Mutations at the interface of an antibody Fv with a Cytobacillus DUF4825 protein

The starting design was an antibody Fv modelled against a surface formed mostly by loops on a DUF4825 domain-containing protein from Cytobacillus. Every structure and effect on binding described here was computed, and none was measured.

Target sequence: MLSRKNFFILLLPFFLLFGCQGAEEEELFRYKGAYIGDNSAVGNILNETADSIDYFELKTEQEPYGLEVFYHEVNDGEALMKKQATVLFSLVRNVEWISFHVNGSETKVTRDEVNNWYEKDIAGVGSQKELEQLINSWN

Starting design: VH: QVQLVQSGAEVKKPGASVKVSCKAFGYTFTRNYMHWVRQAPGQGLEWVGWIGPNSGNTNYAQKFQGRVTMTRDTSISTAYMELSRLRSDDTAVYYCARELYTPEAMEIWGQGTMVTVSS VL: DIQMTQSPSSVSASVGDRVTIACRASESIGKMLNWYQQRPGKAPQLLIYAASKLHSGVPSRFSGSGSGTDFTLTINSLQPEDFATYYCQQLNSMPETFGGGTKLEIK

This is the structural model for those sequences.
């Protein structure tokens, strides 16, 4: 026989947990304005948008600045590259190119090429919602 | 003409707060990061942090974490920097500066706001 | 934090001289280095970005070079308006940091 006390106790934890979920923090957009030389921020963006990252290298010794990303074996590399390029160029400052190494092949994309996909400068996105709209508007 | 116009000089006692304003003219305020840099009398430049005026996101130098708050009001093209729990070594000229995406440099500077902290 | 070390801290020179100012980063910053000029009582002004590129309107007597950790600013044929303090700045990573400055004084 369940008592009123047991039901009441269960309700209290739910109310307390609601305030601690962090549901109001923008996950990817918290990295907006990341520096290309910030290995930790760039790595977090990559790992939060793909499960298949092997490693990456920041390329800041010569202009234009960029990075190389190396993946484990991937079944749909084109979709992955488009998503990660969109996110990186939207969030990371002073990056001009990204080279994606997938299944032994290298594909290089530039900020200008990605901006042409969307017909605008995507570094101008102002919210997580706008970023998600870009990712979902490929058609 | 592009310019940044800052609020006037402030004299504060230790423990108080100060809020400096920086009003932008002649460009689309939301396109460029706004930096804050300070300079104590006779000393070099010290980066305080920046605000992305479109997003409102910020990055602060660690020595100011917990004491500095940067905000903006996009409807009046104005950035703000508030520094709390002031102490005498916060006496400095505080500059706002607009960053360009390329070359990623502080190209346009405000005139500076002198903040004096004295008992 | 990336420390930026400028040398010398001051230099005396005459109009027409050639002056070189050094800036060293505590770790590699590629070419993510800017140079600023600050005249007495004025806000800083951008001179050089990306280690070597002149900002619009900056006279060609100014030049920058370097990559990685070692950078230089060179001023050929000093003019009276060049007597100022010069700062380098790294923007490779947060926090952005400035060198301690080099004061260029008239001899």
């Amino acid at each position: 026989m369940l008592s009123r006390k047991n039901f009441f106790i269960l309700l209290l934890p739910f109310f307390l947990l609601f305030g601690c979920q962090g549901a109001e923090e923008e996950e990817l957009f918290r990295y907006k304005g990341a520096y290309i030389g910030d290995n930790s921020a760039v790595g977090n963006i990559l790992n939060e948008t793909a499960d298949s990252i092997d490693y990456f290298e920041l390329k800041t010794e010569q202009e234009p600045y960029g990075l190389e990303v190396f993946y484990h074996e991937v079944n749909d590399g084109e979709a992955l590259m488009k998503k990660q390029a969109t996110v990186l160029f939207s969030l990371v400052r002073n990056v001009e190119w990204i080279s994606f190494h997938v299944n032994g092949s290298e594909t290089k994309v530039t900020r200008d090429e990605v901006n042409n996909w969307y017909e605008k400068d995507i570094a101008g996105v102002g919210s997580q919602k706008e970023l998600e709209q870009l990712i979902n508007s490929w058609n | 003409q592009v310019q940044l116009v800052q609020s006037g000089a402030e004299v504060k006692k230790p423990g108080a707060s100060v809020k400096v304003s920086c009003k932008a003219f002649g460009y689309t305020f939301t396109r460029n990061y706004m930096h804050w840099v300070r300079q104590a009398p006779g000393q070099g430049l010290e980066w305080v942090g920046w605000i992305g005026p479109n997003s409102g996101n910020t990055n602060y130098a660690q020595k100011f974490q917990g004491r500095v708050t940067m905000t903006r009001d996009t409807s009046i093209s104005t950035a703000y920097m508030e520094l709390s729990r002031l102490r005498s070594d916060d006496t400095a000229v505080y500059y706002c500066a607009r960053e360009l995406y390329t070359p990623e440099a502080m190209e346009i500077w405000g005139q500076g706001t002198m903040v004096t902290v004295s008992s | 934090d990336i420390q930026m070390t400028q040398s010398p801290s001051s230099v005396s020179a005459s109009v027409g001289d050639r002056v070189t100012i050094a800036c060293r980063a505590s770790e590699s910053i590629g070419k993510m280095l800017n140079w600023y000029q600050q005249r007495p009582g004025k806000a800083p002004q951008l001179l050089i970005y990306a280690a070597s590129k002149l900002h619009s309107g900056v006279p060609s007597r100014f030049s920058g070079s370097g990559s990685g950790t070692d950078f230089t600013l060179t001023i050929n044929s000093l003019q009276p308006e060049d007597f100022a303090t010069y700062y380098c700045q790294q923007l490779n990573s947060m926090p952005e940091t400035f060198g301690g400055g080099t004061k260029l004084e008239i001899k």

Residues are numbered sequentially along each chain. The prefixes H: and L: mark the binder's heavy and light chains, and unprefixed residues belong to the target.

In the starting complex, H:Trp50, L:Met94 and L:Glu96 gathered around the target's Tyr35, with the tryptophan and glutamate also hydrogen bonding to it. In CDR-H3, H:Glu99 formed a salt bridge with Arg93, and H:Glu104 lay against Arg93 and Asn94. CDR-L1 ran alongside Thr60, Glu61 and Tyr65, while L:Lys53 paired with Glu63.

1. The mutation of L:lysine 31 to asparagine, in CDR-L1, outperformed the starting design in silico by a wide margin and was carried forward. The lysine had bonded to Thr60 and Tyr65 only through its backbone. Asparagine kept the backbone bond to Thr60, rested against Glu61 and Tyr65, and hydrogen bonded to Glu63 and Tyr65. A short amide apparently fitted this loop better than a long cation, despite the nearby acidic residues.

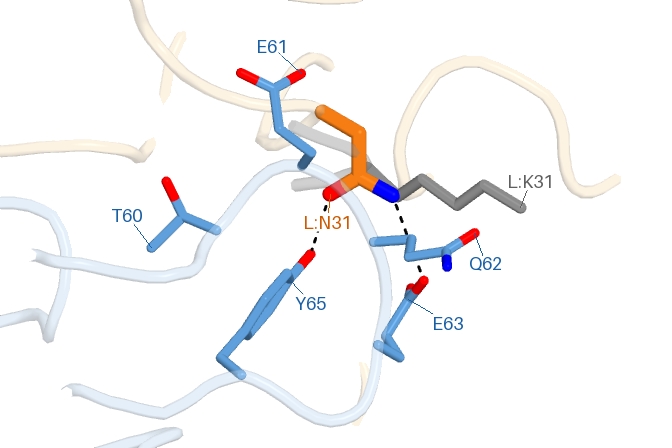
L:lysine 31 to asparagine beside Thr60, Glu61, Glu63 and Tyr65, with the old side chain gray, the new one orange and target residues blue. Throughout, dashed lines are the polar contacts of just the one model drawn; the text goes by what most predictions agree on, which may be fewer bonds.

2. Changing the adjacent L:glycine 30 to methionine gave a variant that greatly underperformed the best design so far in silico. Glycine had only grazed Thr60 and Glu61, and methionine made similarly faint contact with Gly37 and Thr60. Meanwhile, L:Asn31 lost its backbone bond to Thr60 and its packing against Glu61, suggesting that the added bulk displaced the loop.

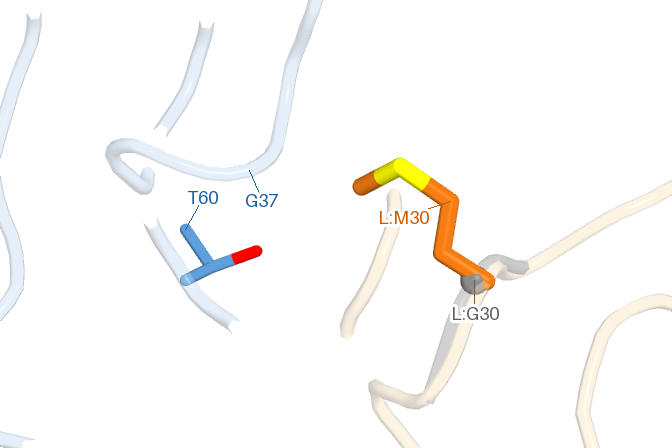
L:glycine 30 to methionine near Gly37 and Thr60, with the old binder laid onto the new pose.

3. Two CDR-H3 mutations, H:threonine 102 to proline and H:glutamate 104 to leucine, together outperformed the best design so far in silico, and both were kept. Neither residue at H:102 made steady contact with the target. At H:104, leucine gave up a hydrogen bond to Asn94 but extended the packing from Tyr35 and Asn94 to Arg93. A nonpolar side chain may suit the tyrosine ring, and proline may stiffen the loop, but the trial did not separate their effects.

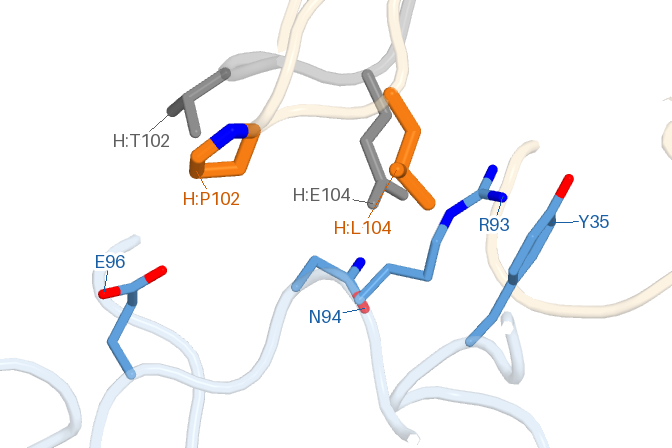
H:threonine 102 to proline and H:glutamate 104 to leucine, with the target's Tyr35, Arg93, Asn94 and Glu96.

4. Combining H:tyrosine 101 to glutamine with L:asparagine 31 to lysine made the design underperform heavily in silico. In CDR-H3, the tyrosine had hydrogen bonded to Arg111 and the backbone of Arg93, whereas glutamine found no lasting partner. Lysine preserved most of the asparagine's contacts but bonded to Tyr65 through its backbone. The first trial suggested that lysine bore some of the cost, although the glutamine's share remained unknown.

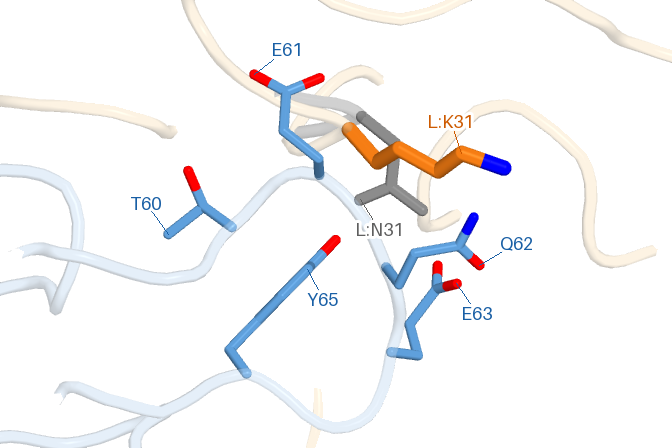
L:asparagine 31 to lysine beside Thr60, Glu61, Glu63 and Tyr65.

5. With L:glycine 30 mutated to serine, the Fv underperformed the best design so far in silico. Serine turned a faint contact with Thr60 into packing and a hydrogen bond. However, the backbone bond between L:Asn31 and Thr60 disappeared, as it had with methionine, and H:Trp50 lost its hydrogen bond to Tyr35. Even a small side chain seemed to disturb more than it added.

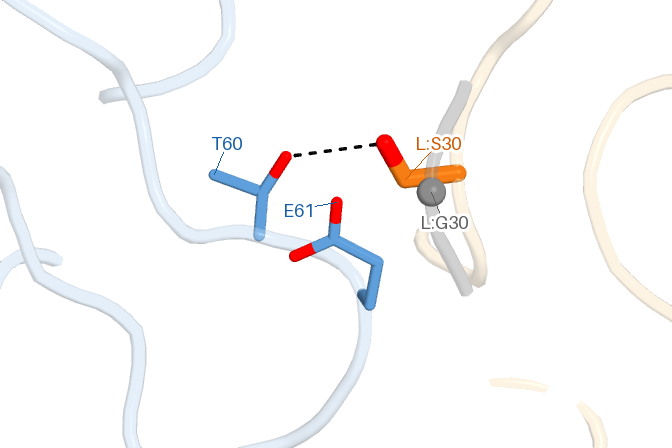
L:glycine 30 to serine beside Thr60 and Glu61.

6. In CDR-L3, L:leucine 91 to serine outperformed the best design so far in silico and was retained. Both residues only brushed Tyr35, so direct contacts did not explain the gain. Elsewhere, H:Trp50 gained packing against Tyr35 and H:Tyr101 against the target's Asn94 and Glu96, while CDR-H2 lost contacts with Lys32, Gly124 and Gly126. The smaller residue may have let the neighbouring loops settle differently.

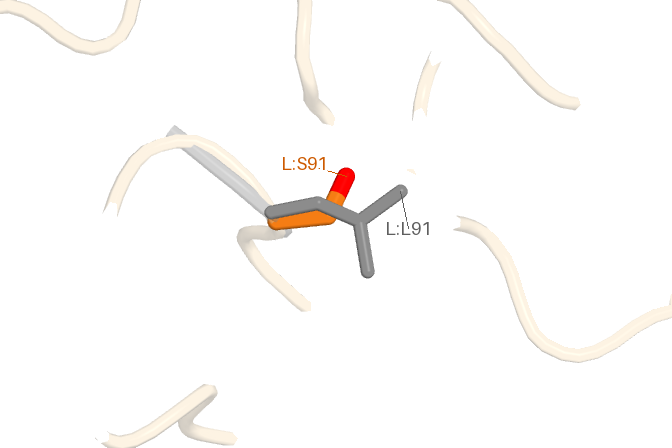
L:leucine 91 to serine, with no target residue close enough to be drawn.

7. The CDR-H3 mutation of H:glutamate 99 to tryptophan underperformed severely in silico. Glutamate had formed the salt bridge with Arg93, and the variant could not be placed reliably on the target, so its contacts were unknown. Loss of the charge pair and crowding by the large ring were both plausible causes.

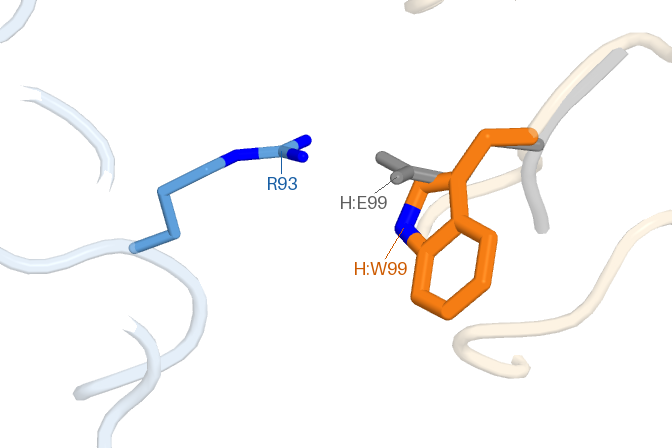
H:glutamate 99 to tryptophan near Arg93, with the variant laid onto the earlier design's pose.

8. When L:glutamate 96 was changed to methionine in CDR-L3, the result greatly underperformed the best design so far in silico. Methionine still lay against Tyr35 but lacked the glutamate's hydrogen bond to it. Covering the ring was apparently insufficient without a good acceptor for the tyrosine hydroxyl.

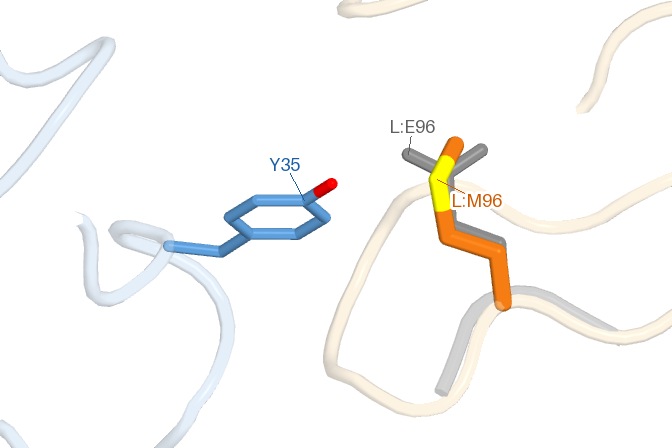
L:glutamate 96 to methionine beside Tyr35.

9. The mutation of H:asparagine 57 to aspartate, in CDR-H2, performed about level with the best design so far in silico and was not adopted. Asparagine had made only glancing contact with Lys32, and aspartate held no steady contact at all. A negative charge near the lysine thus produced no salt bridge, consistent with a peripheral position.

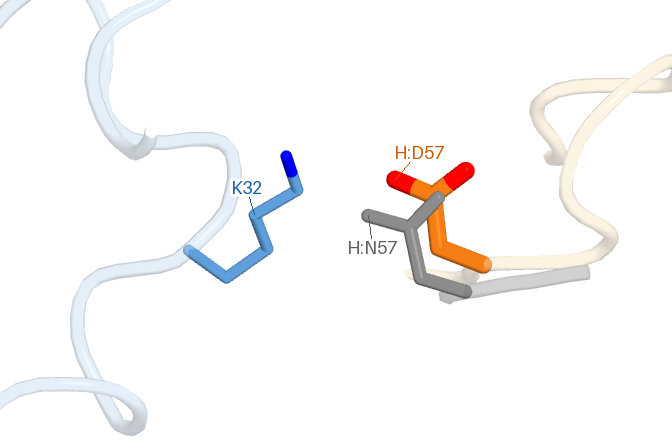
H:asparagine 57 to aspartate near Lys32.

10. Tried in the design that now carried L:Ser91, L:glycine 30 to serine again underperformed in silico. Serine hydrogen bonded to Thr60, which glycine had scarcely reached, but L:Asn31 lost its backbone bond to that residue and its packing against Glu61 and Tyr65. The recurring loss suggested that glycine allowed a backbone shape that kept its neighbour seated.

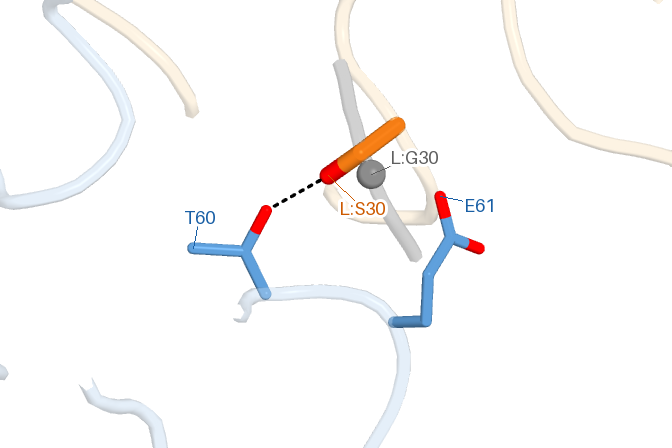
L:glycine 30 to serine, shown with Thr60 and Glu61.

11. A variant with H:leucine 104 changed to valine underperformed the best design so far in silico by a large margin. Leucine had spanned Tyr35 and Asn94, whereas valine reached only Tyr35. H:Tyr101 also lost its hold on the target's Glu96, and H:Pro102 its contact with Glu63. The shorter, beta-branched side chain probably altered how CDR-H3 sat as a whole.

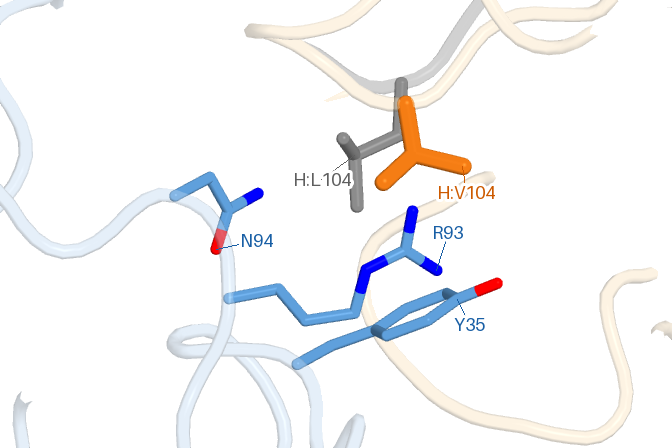
H:leucine 104 to valine among Tyr35, Arg93 and Asn94.

12. Mutating H:glutamate 99 to glutamine caused the design to underperform sharply in silico. The salt bridge with Arg93 was lost, and the Fv took a different pose in which glutamine hydrogen bonded to Asn39. Because glutamine is almost the same size as glutamate, this pointed to the negative charge, also absent from tryptophan, as an anchor for the pose.

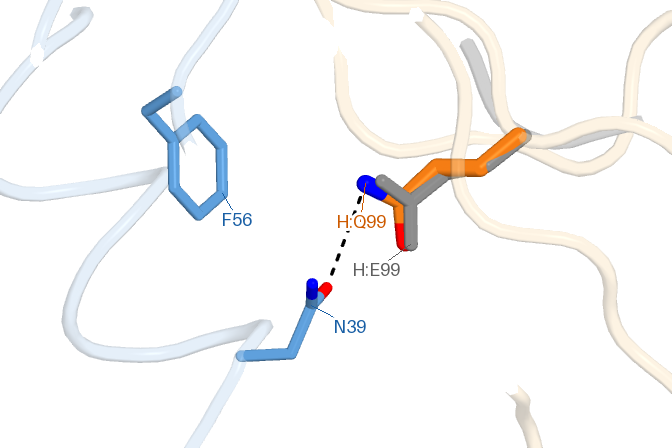
H:glutamate 99 to glutamine near Asn39 and Phe56, with the old binder laid onto the new pose.

13. Made together, L:methionine 32 to valine and L:glutamate 96 to tryptophan greatly underperformed the best design so far in silico. In CDR-L1, valine retained the methionine's packing against Thr60 and Tyr65. Tryptophan touched Tyr35 without hydrogen bonding to it, and H:Pro102 came away from Glu63 and Tyr65. The missing bond echoed trial 8, although a cost from valine could not be excluded.

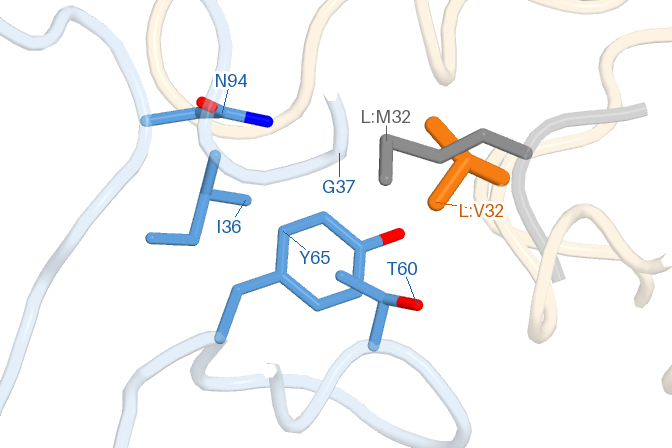
L:methionine 32 to valine among Ile36, Gly37, Thr60, Tyr65 and Asn94.

14. The pairing of H:proline 102 to lysine with L:serine 91 to glycine underperformed in silico. In the best design so far, proline rested against Glu63 and Tyr65 and bonded to Asn94 through its backbone. Lysine exchanged these contacts for a salt bridge with the target's Glu96, while glycine, like serine, hardly met Tyr35. Lost packing or greater flexibility in either loop may have outweighed the new charge pair.

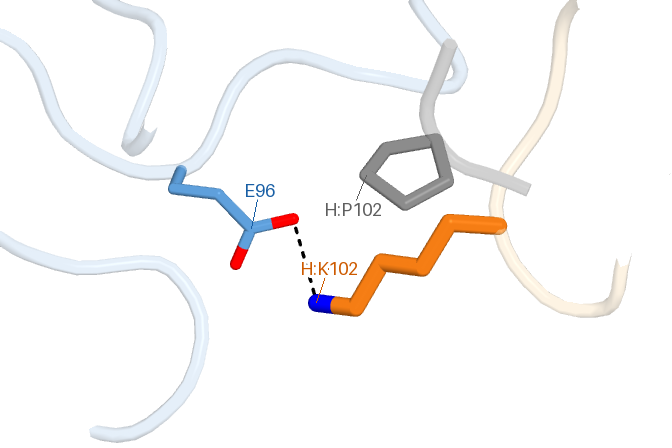
H:proline 102 to lysine near the target's Glu96, with the old binder laid onto the new pose.

15. With H:leucine 104 mutated to serine, the Fv heavily underperformed the best design so far in silico. Packing against Tyr35 and Asn94 gave way to marginal contact with Tyr35 and Arg93, and H:Tyr101 and H:Pro102 both lost packing. As with valine, the side chain seemed too short to support the loop against the target.

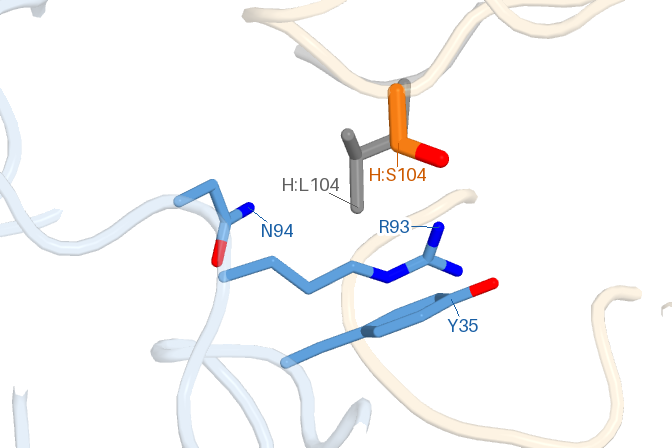
H:leucine 104 to serine among Tyr35, Arg93 and Asn94.

The best design overall was that of trial 6, which carried L:Asn31, L:Ser91, H:Pro102 and H:Leu104. It far outperformed the starting design in silico, and its interface was predicted with confidence.

Final design: VH: QVQLVQSGAEVKKPGASVKVSCKAFGYTFTRNYMHWVRQAPGQGLEWVGWIGPNSGNTNYAQKFQGRVTMTRDTSISTAYMELSRLRSDDTAVYYCARELYPPLAMEIWGQGTMVTVSS VL: DIQMTQSPSSVSASVGDRVTIACRASESIGNMLNWYQQRPGKAPQLLIYAASKLHSGVPSRFSGSGSGTDFTLTINSLQPEDFATYYCQQSNSMPETFGGGTKLEIK

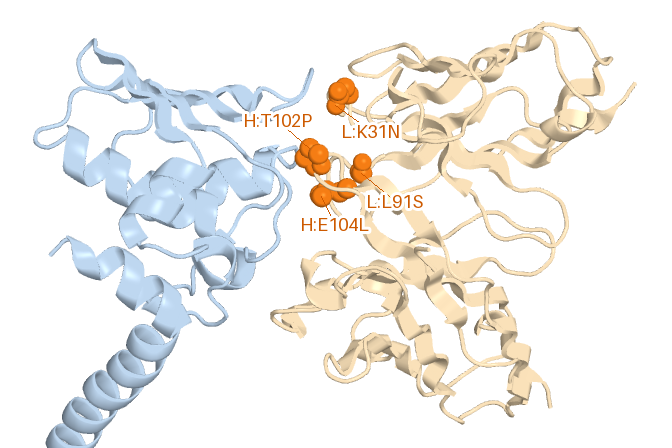
The whole final complex, with the target pale blue, the binder pale orange and the side chains that differ from the start as orange spheres.

Taken together, the predictions favored a binder that engaged Tyr35, the Arg93 and Asn94 pair, and the loop from Thr60 to Tyr65. Around Tyr35, they favored a hydrogen bond acceptor, glutamate, at L:96, alongside the packing of H:Trp50 and L:Met94, which were never varied. Arg93 called for a negative charge at H:99. At H:104, the preference was for a side chain long enough to span Tyr35 and Asn94, as leucine did. H:Tyr101 and H:Pro102 extended that surface, although neither was tested alone. On the light chain, the favored residues were asparagine at L:31, glycine beside it at L:30, and serine over leucine at L:91. The predictions argued against adding a side chain at L:30, neutralizing H:99, shortening H:104 or placing a hydrophobic residue at L:96, even where such mutations brought new contacts.